The target is a BFN domain-containing protein.

Target sequence: MREVDVVGVRVEMPSSQPIVLLREVGGERYLPIWIGAAEASAIAFAQQGMEPPRPLTHDLFAETIRTLGHTLSQVRIVNLTDGVFEAILVFDDKTEISARPSDSIALALRTGTPLFCTEEILAEAGIPVPDSENDEAEEVEEEEEVERFREFLDHVSPEDFDKS

Starting binder: PSPEERRAIAERLFKDMDNFAEIFLSGKKSEARKELFRLFAELYRKNRDKLVNFIEDFIEEMRERGEVDEEEVVTVELMFNILDLYTGNQ

Computed backbone of the complex, before any changes:
């Protein structure tokens, strides 16, 4: 088993479908996994550390596990069949539950649970890492984005959204 | 505003929502982007139905012109879902 980290959600070209991107810890391989829109949102919220006013299903899942006195010990991505990945939730009492990778990842992010993937899956579906850009250049772009949006909001009123 | 002015506003919001959503989904954290999210969320909370209809009308117009980019549409729709969950708007 290889430990993997959640990088984030991307919209995959050319399918225009959301994926979650995982990275091999201590390695250079990435694993893209197709996910649905709701799971993409759940993953994004967990990664950003932002909590909606009503708990998401995955928040309830995490609370239920804790309240029942158990711990999610590992998430394992263990099979790839016809382009479909399978995950296993492994608990402190050795209970194993089959689940979708998308739900398992959303849950693991909330519980701080380590994620693993088989070497076979990384060898079959893993992709190389792209080169990274300078973080300083990205910070300048971000400040410009916020300022441009603030300036735009100075010129927009609710009436602009009404039908003519 | 004129139809052309309304389209310019819709196009700007669509592009800003697309760009922000890509970054928010990416997993990168920054205080500047959290502030941008809060600005979007404030606008959305107060104007949800009007804003959604406004952007969807723009998307339909782009489709009629053959100018739609479906990756951008999927990204903006993900942003609507994110904003709905955060603001509690229905």
């Amino acid at each position: 088993m290889r430990e993997v980290d959640v990088v984030g959600v991307r919209v995959e070209m050319p399918s225009s479908q959301p994926i979650v991107l995982l990275r091999e810890v201590g390695g250079e391989r990435y694993l893209p996994i197709w996910i649905g829109a709701a799971e993409a949102s759940a993953i994004a919220f967990a990664q950003q550390g932002m909590e909606p006013p009503r708990p998401l299903t995955h928040d309830l899942f995490a609370e239920t596990i804790r309240t029942l006195g158990h711990t999610l010990s590992q998430v394992r991505i263990v099979n790839l069949t016809d382009g479909v990945f399978e995950a296993i939730l492994v608990f402190d009492d050795k209970t194993e539950i089959s689940a979708r990778p998308s739900d398992s990842i959303a849950l693991a992010l909330r519980t701080g649970t380590p994620l693993f993937c088989t070497e076979e899956i990384l060898a079959e579906a893993g992709i190389p890492v792209p080169d990274s850009e300078n973080d300083e250049a990205e910070e300048v772009e971000e400040e410009e984005e916020v300022e441009r949006f603030r300036e735009f909001l100075d010129h927009v009123s609710p009436e602009d959204f009404d039908k003519s | 505003p004129s139809p052309e002015e309304r389209r310019a506003i819709a196009e700007r919001l669509f592009k800003d929502m697309d760009n922000f959503a890509e970054i928010f989904l990416s997993g990168k954290k920054s205080e500047a982007r959290k502030e941008l999210f809060r600005l979007f969320a404030e606008l959305y909370r107060k104007n949800r139905d009007k804003l959604v209809n406004f952007i969807e009308d723009f998307i339909e117009e782009m489709r009629e012109r053959g100018e739609v980019d479906e990756e951008e549409v999927v990204t903006v729709e993900l942003m609507f879902n994110i904003l709905d969950l955060y603001t509690g708007n229905q």

Nothing was measured in a lab: every structure and outcome here is a computed prediction.

With F24H and Y86F together, predicted binding came out far weaker than for the starting design. Phe24, in the binder's first helix, had rested against the target's Ala44, Gln48 and Met50, while histidine found no stable contact. In the third helix, Phe86 kept Tyr86's packing on the target's Phe45 and Met50. That cast suspicion on histidine, though the pair could not settle it.

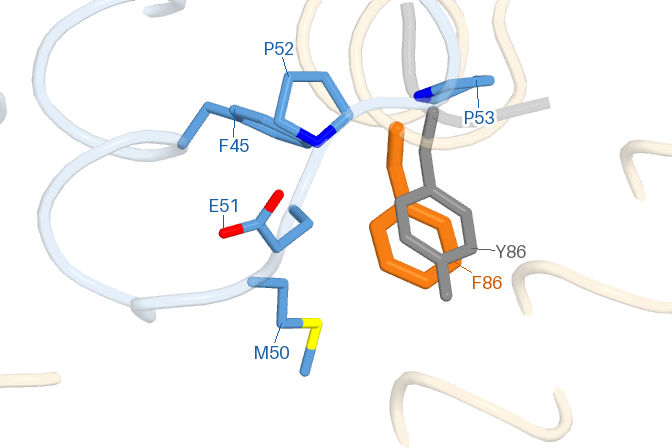
Y86F beside the target's Phe45 and Met50, with the old side chain in gray, the new one in orange and target residues in blue. Dashes in these pictures mark polar contacts in a single prediction; a bond that most other predictions lack is treated as absent in the text.

For Y86I alone, the computed result was much weaker binding. Isoleucine still reached the target's Phe45 and Met50, but the binder's nearby Ile82 lost touch with Phe45. A short, branched side chain probably covered this hydrophobic patch less well than an aromatic ring.

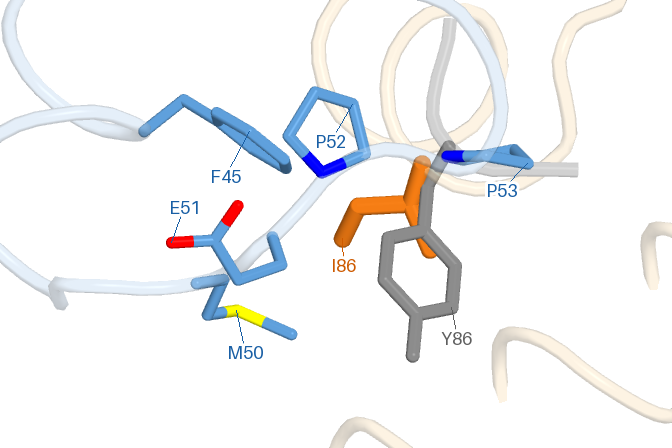
Y86I beside the target's Phe45 and Met50.

F24H by itself was predicted to make recognition of the target deteriorate sharply. Histidine kept the packing on the target's Gln48 and Met50 and the backbone hydrogen bond to Gln48, but lost Ala44. The binder's Lys28 and Lys29 also let go of Gln48. A smaller, more polar ring seemed a poor fit here.

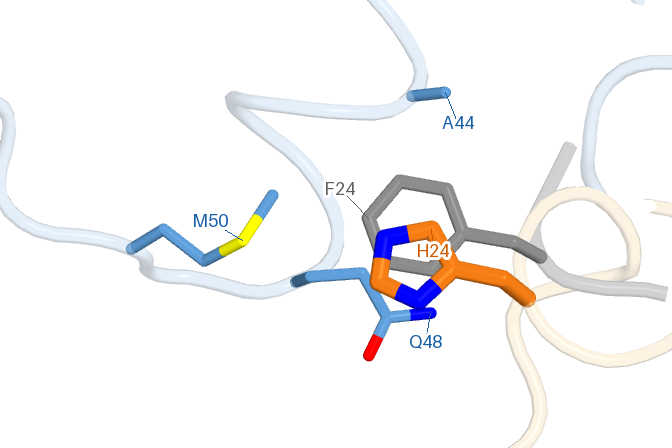
F24H with the target's Ala44, Gln48 and Met50.

What L36F did to modelled binding was reduce it. Leu36, in the binder's second helix, had touched the target's Val146 and Phe149. Phenylalanine kept only Phe149, and the binder's Leu39 came away from the target's Leu153, suggesting that the bulkier ring disturbed the fit between helices.

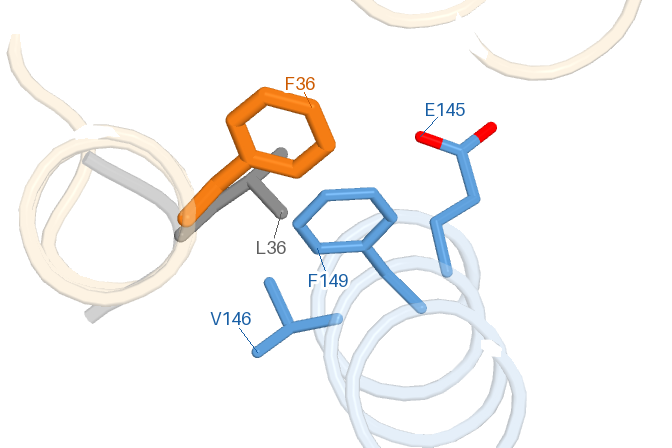
L36F near the target's Val146 and Phe149.

With K50Y, predicted binding came out about equal to that of the starting design. The binder's second helix gave up a salt bridge to the target's Asp162, and tyrosine lay against Phe161 and Asp162 instead. The new packing may have offset the lost charge pair.

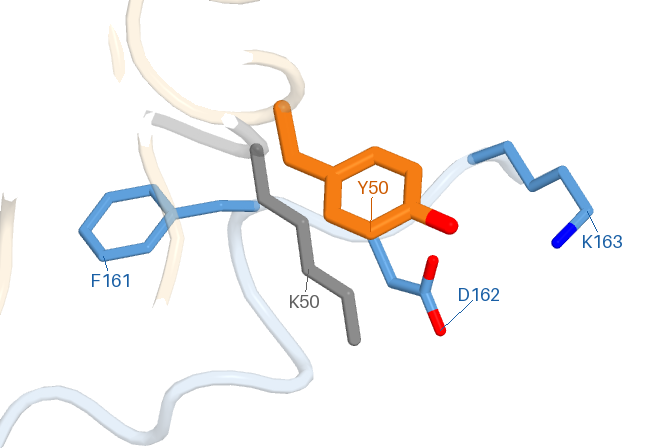
K50Y beside the target's Phe161 and Asp162.

For I82E, computed binding was essentially unaltered. Glutamate touched the target's Ser41 and Phe45, just as isoleucine had from the binder's third helix. Its methylene groups may have supplied the packing while its charge stayed near water. Neither of these neutral mutations was kept.

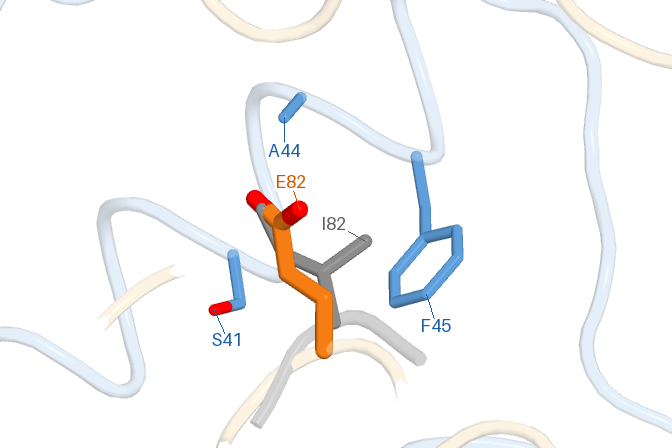
I82E with the target's Ser41 and Phe45.

Making G27W and E71N together was expected to badly impair recognition. The binder's loop residue Gly27 had only grazed the target, whereas tryptophan packed against Val6, Val7, Gln47 and Leu109 and formed a backbone hydrogen bond with Val7. In the third helix, Asn71 kept the target's Met13, lost Val11 and hydrogen-bonded to Ser16. The binder's Ser26 switched its backbone hydrogen bond from the target's Arg10 to Gln48. Loop distortion may have outweighed the added contact, but neither mutation was tried alone.

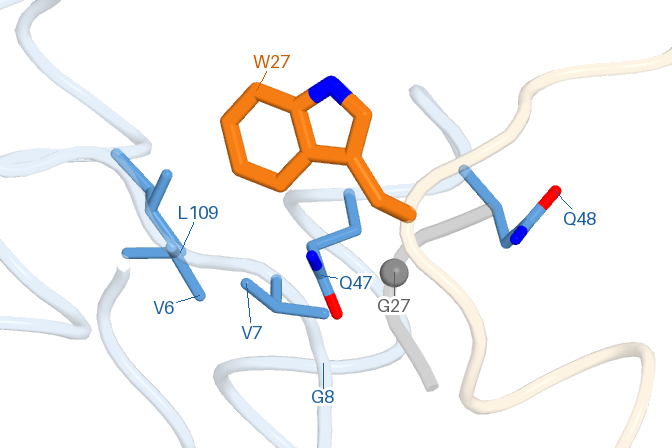
G27W among the target's Val6, Val7, Gln47 and Leu109.

The I9R and L51R mutant greatly reduced predicted binding, and it could not be placed reliably on the target. Ile9, in the binder's first helix, had touched the target's Phe152 and Asp160, and Leu51, in the second, had touched Phe161. Burying charge against those aromatic rings would probably be costly, though either arginine could have been responsible.

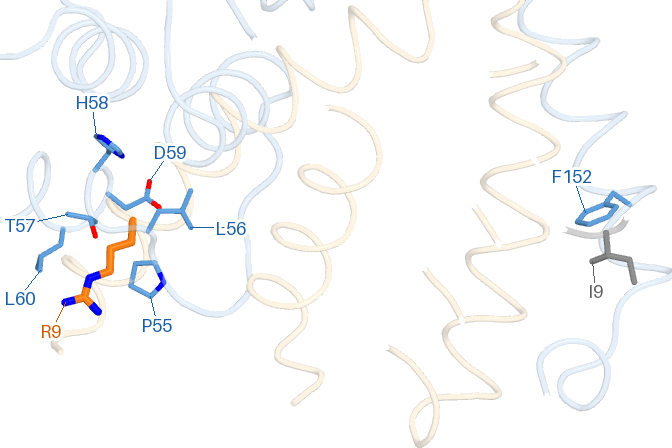
I9R, overlaid on the earlier design's pose, near the target's Leu56, Asp59 and Phe152.

With R6E and F40H, predicted binding came out far weaker, again with no trustworthy bound arrangement. The binder's Arg6 had donated a hydrogen bond to the backbone of the target's Asp162, which glutamate cannot do, and the acidic surroundings might also repel it. Histidine made a more polar partner for the target's Phe149 than the binder's Phe40 had been. Their separate effects remained unknown.

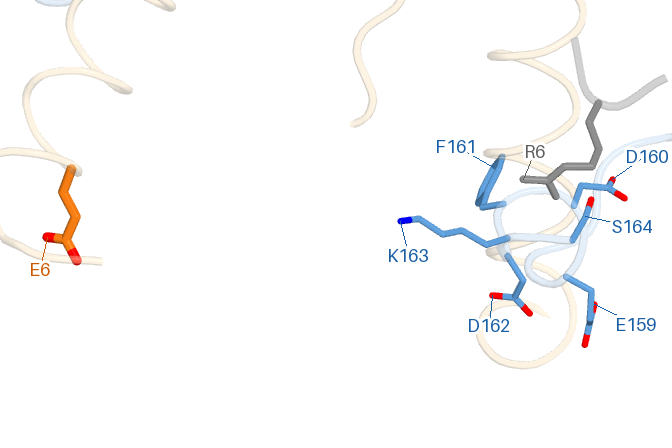
R6E, overlaid on the earlier design's pose, near the target's Asp160, Phe161 and Asp162.

For R12W, the computed result was much weaker binding. Arg12, in the binder's first helix, had both leaned on the target's Phe152 and hydrogen-bonded to the backbone of Arg148. Tryptophan kept only the packing. The lost bond may have mattered, as may the bulk of the rigid ring.

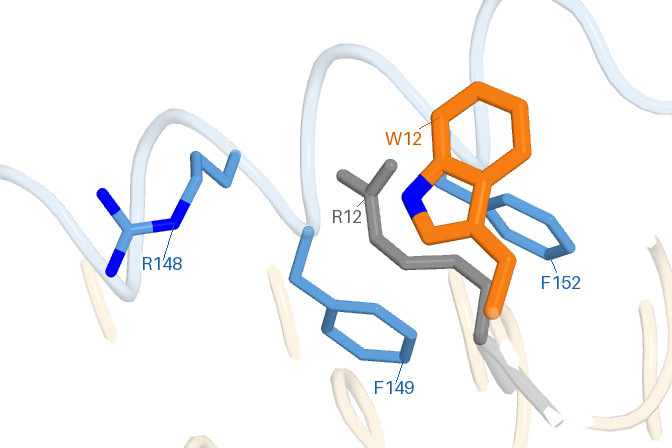
R12W beside the target's Arg148 and Phe152.

I82Y was predicted to make recognition deteriorate severely. Tyrosine kept the target's Ser41 and Phe45 and added Ala44, so the contacts did not explain the drop. Since glutamate had been tolerated here, size seemed a likelier problem than polarity.

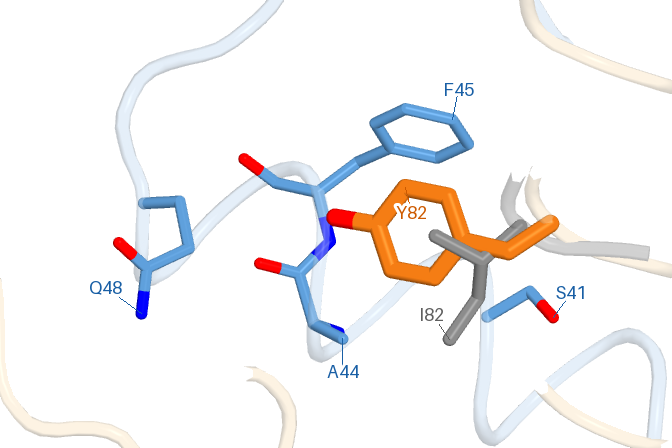
I82Y with the target's Ser41, Ala44 and Phe45.

What K28Y did to modelled binding was weaken it. This binder loop residue kept its backbone hydrogen bond to the target's Gln48, leaving no obvious cause. Removing a positive charge near a run of target glutamates may have contributed.

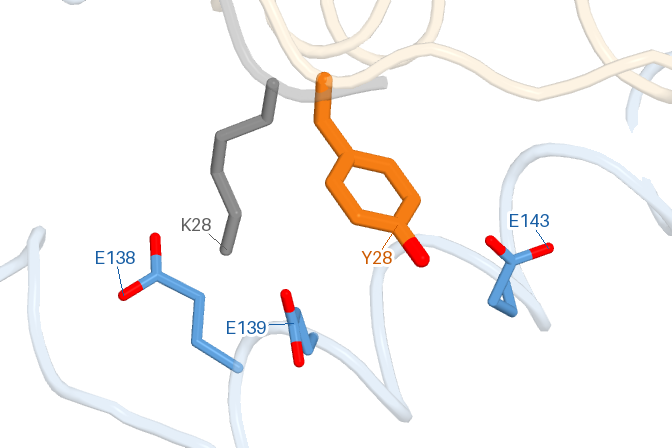
K28Y near the target's Glu138, Glu139 and Glu143.

With F24M, predicted binding came out weaker than for the starting design, still the best so far. Like histidine, methionine held the target's Gln48 and Met50 but missed Ala44. Its penalty was smaller, consistent with a site that preferred hydrophobic side chains and suited a phenyl ring best.

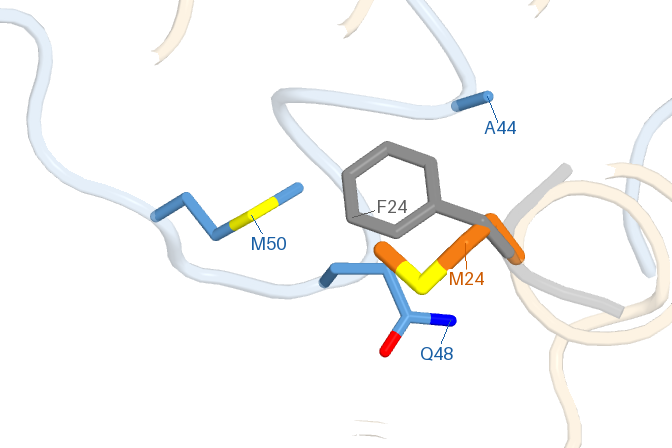
F24M with the target's Ala44, Gln48 and Met50.

For K34M, the computed result was tighter binding. Lys34, in the binder's second helix, had scarcely reached the target's Gln48, while methionine settled against both Gln48 and Met50. It plausibly extended the hydrophobic cover that the binder's Phe24, Phe37 and Tyr86 gave Met50. Phe24 lost the target's Ala44 here too, so that contact was apparently dispensable. This mutant became the best design so far.

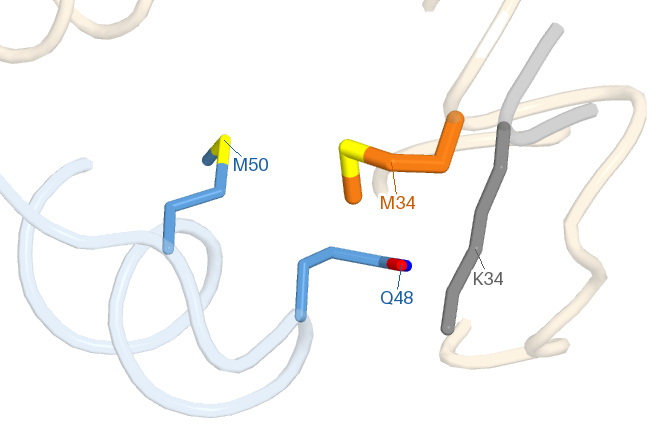
K34M against the target's Gln48 and Met50.

Adding K28Q and F37H to that design was expected to impair recognition greatly. The binder's Lys28 had by then formed a salt bridge with the target's Glu142, but glutamine lost it and only brushed Gln48. His37 still touched the target's Met50, with a more polar ring than phenylalanine. The binder's first helix also shed contacts with the target's Glu142, Glu145 and Phe149. Either mutation could have been the cause, and both were dropped.

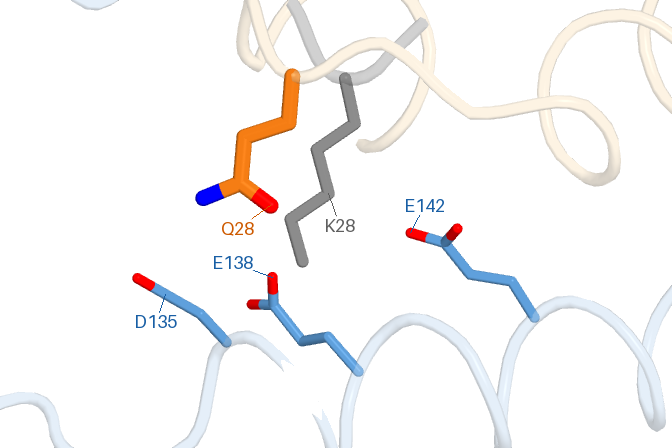
K28Q near the target's Asp135, Glu138 and Glu142.

What I9L and L85M together did, relative to the K34M design, was improve predicted binding. The binder's Leu9 kept isoleucine's contacts with the target's Phe152 and Asp160. In the third helix, Met85 retained leucine's packing on the target's Phe45 and Leu56 and also reached Ser41 and Ala42. The longer, flexible side chain may have filled that space better, but the credit belonged to the pair, and both were kept. The binder's Arg12 lost its hydrogen bond to the target's Arg148, suggesting that this bond alone had not explained R12W.

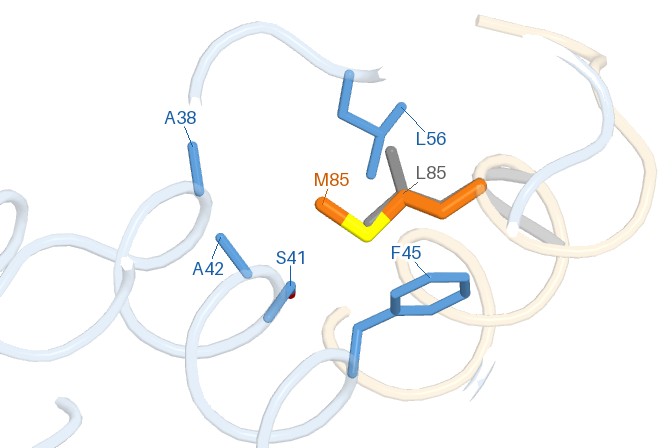
L85M among the target's Ser41, Ala42, Phe45 and Leu56.

The best design overall carried I9L, K34M and L85M, and was predicted to bind better than the start, with a confidently modelled interface.

Final binder: PSPEERRALAERLFKDMDNFAEIFLSGKKSEARMELFRLFAELYRKNRDKLVNFIEDFIEEMRERGEVDEEEVVTVELMFNILDMYTGNQ

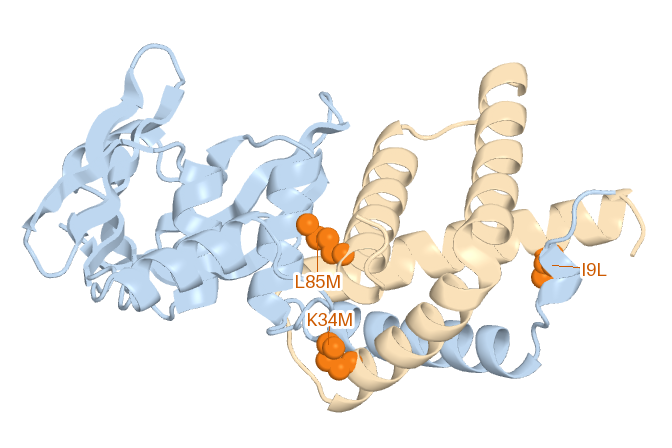
The final complex, with the target in pale blue, the binder in pale orange and the changed side chains as orange spheres.

For this target, the predictions favored well-fitted hydrophobic cover over two regions. Around the target's Phe45, Gln48 and Met50, they favored a binder with Phe24, Met34 and Tyr86, with Phe37 and Met85 also present in the best design. Binder position 82 accepted isoleucine or glutamate, but not tyrosine. Along the target's Phe149, Phe152, Leu153 and Phe161, the best design used leucines at binder positions 9, 13, 36, 39 and 51, together with Phe40, though most were never varied alone.

Among the binder's polar residues, the predictions favored keeping Arg12 and Lys28, and the best design also retained Arg6 and the backbone hydrogen bonds from Leu25 and Ser26 to the target's Val9 and Arg10. Binder position 50 took lysine or tyrosine about equally well. The predictions disfavored histidine at 24, isoleucine at 86 and aromatic replacements at 12, 28, 36 and 82, and paired mutants that brought charge or polarity to the target's phenylalanines also fared badly. Extra contact helped in the models only sometimes, apparently when the side chain fitted the space available.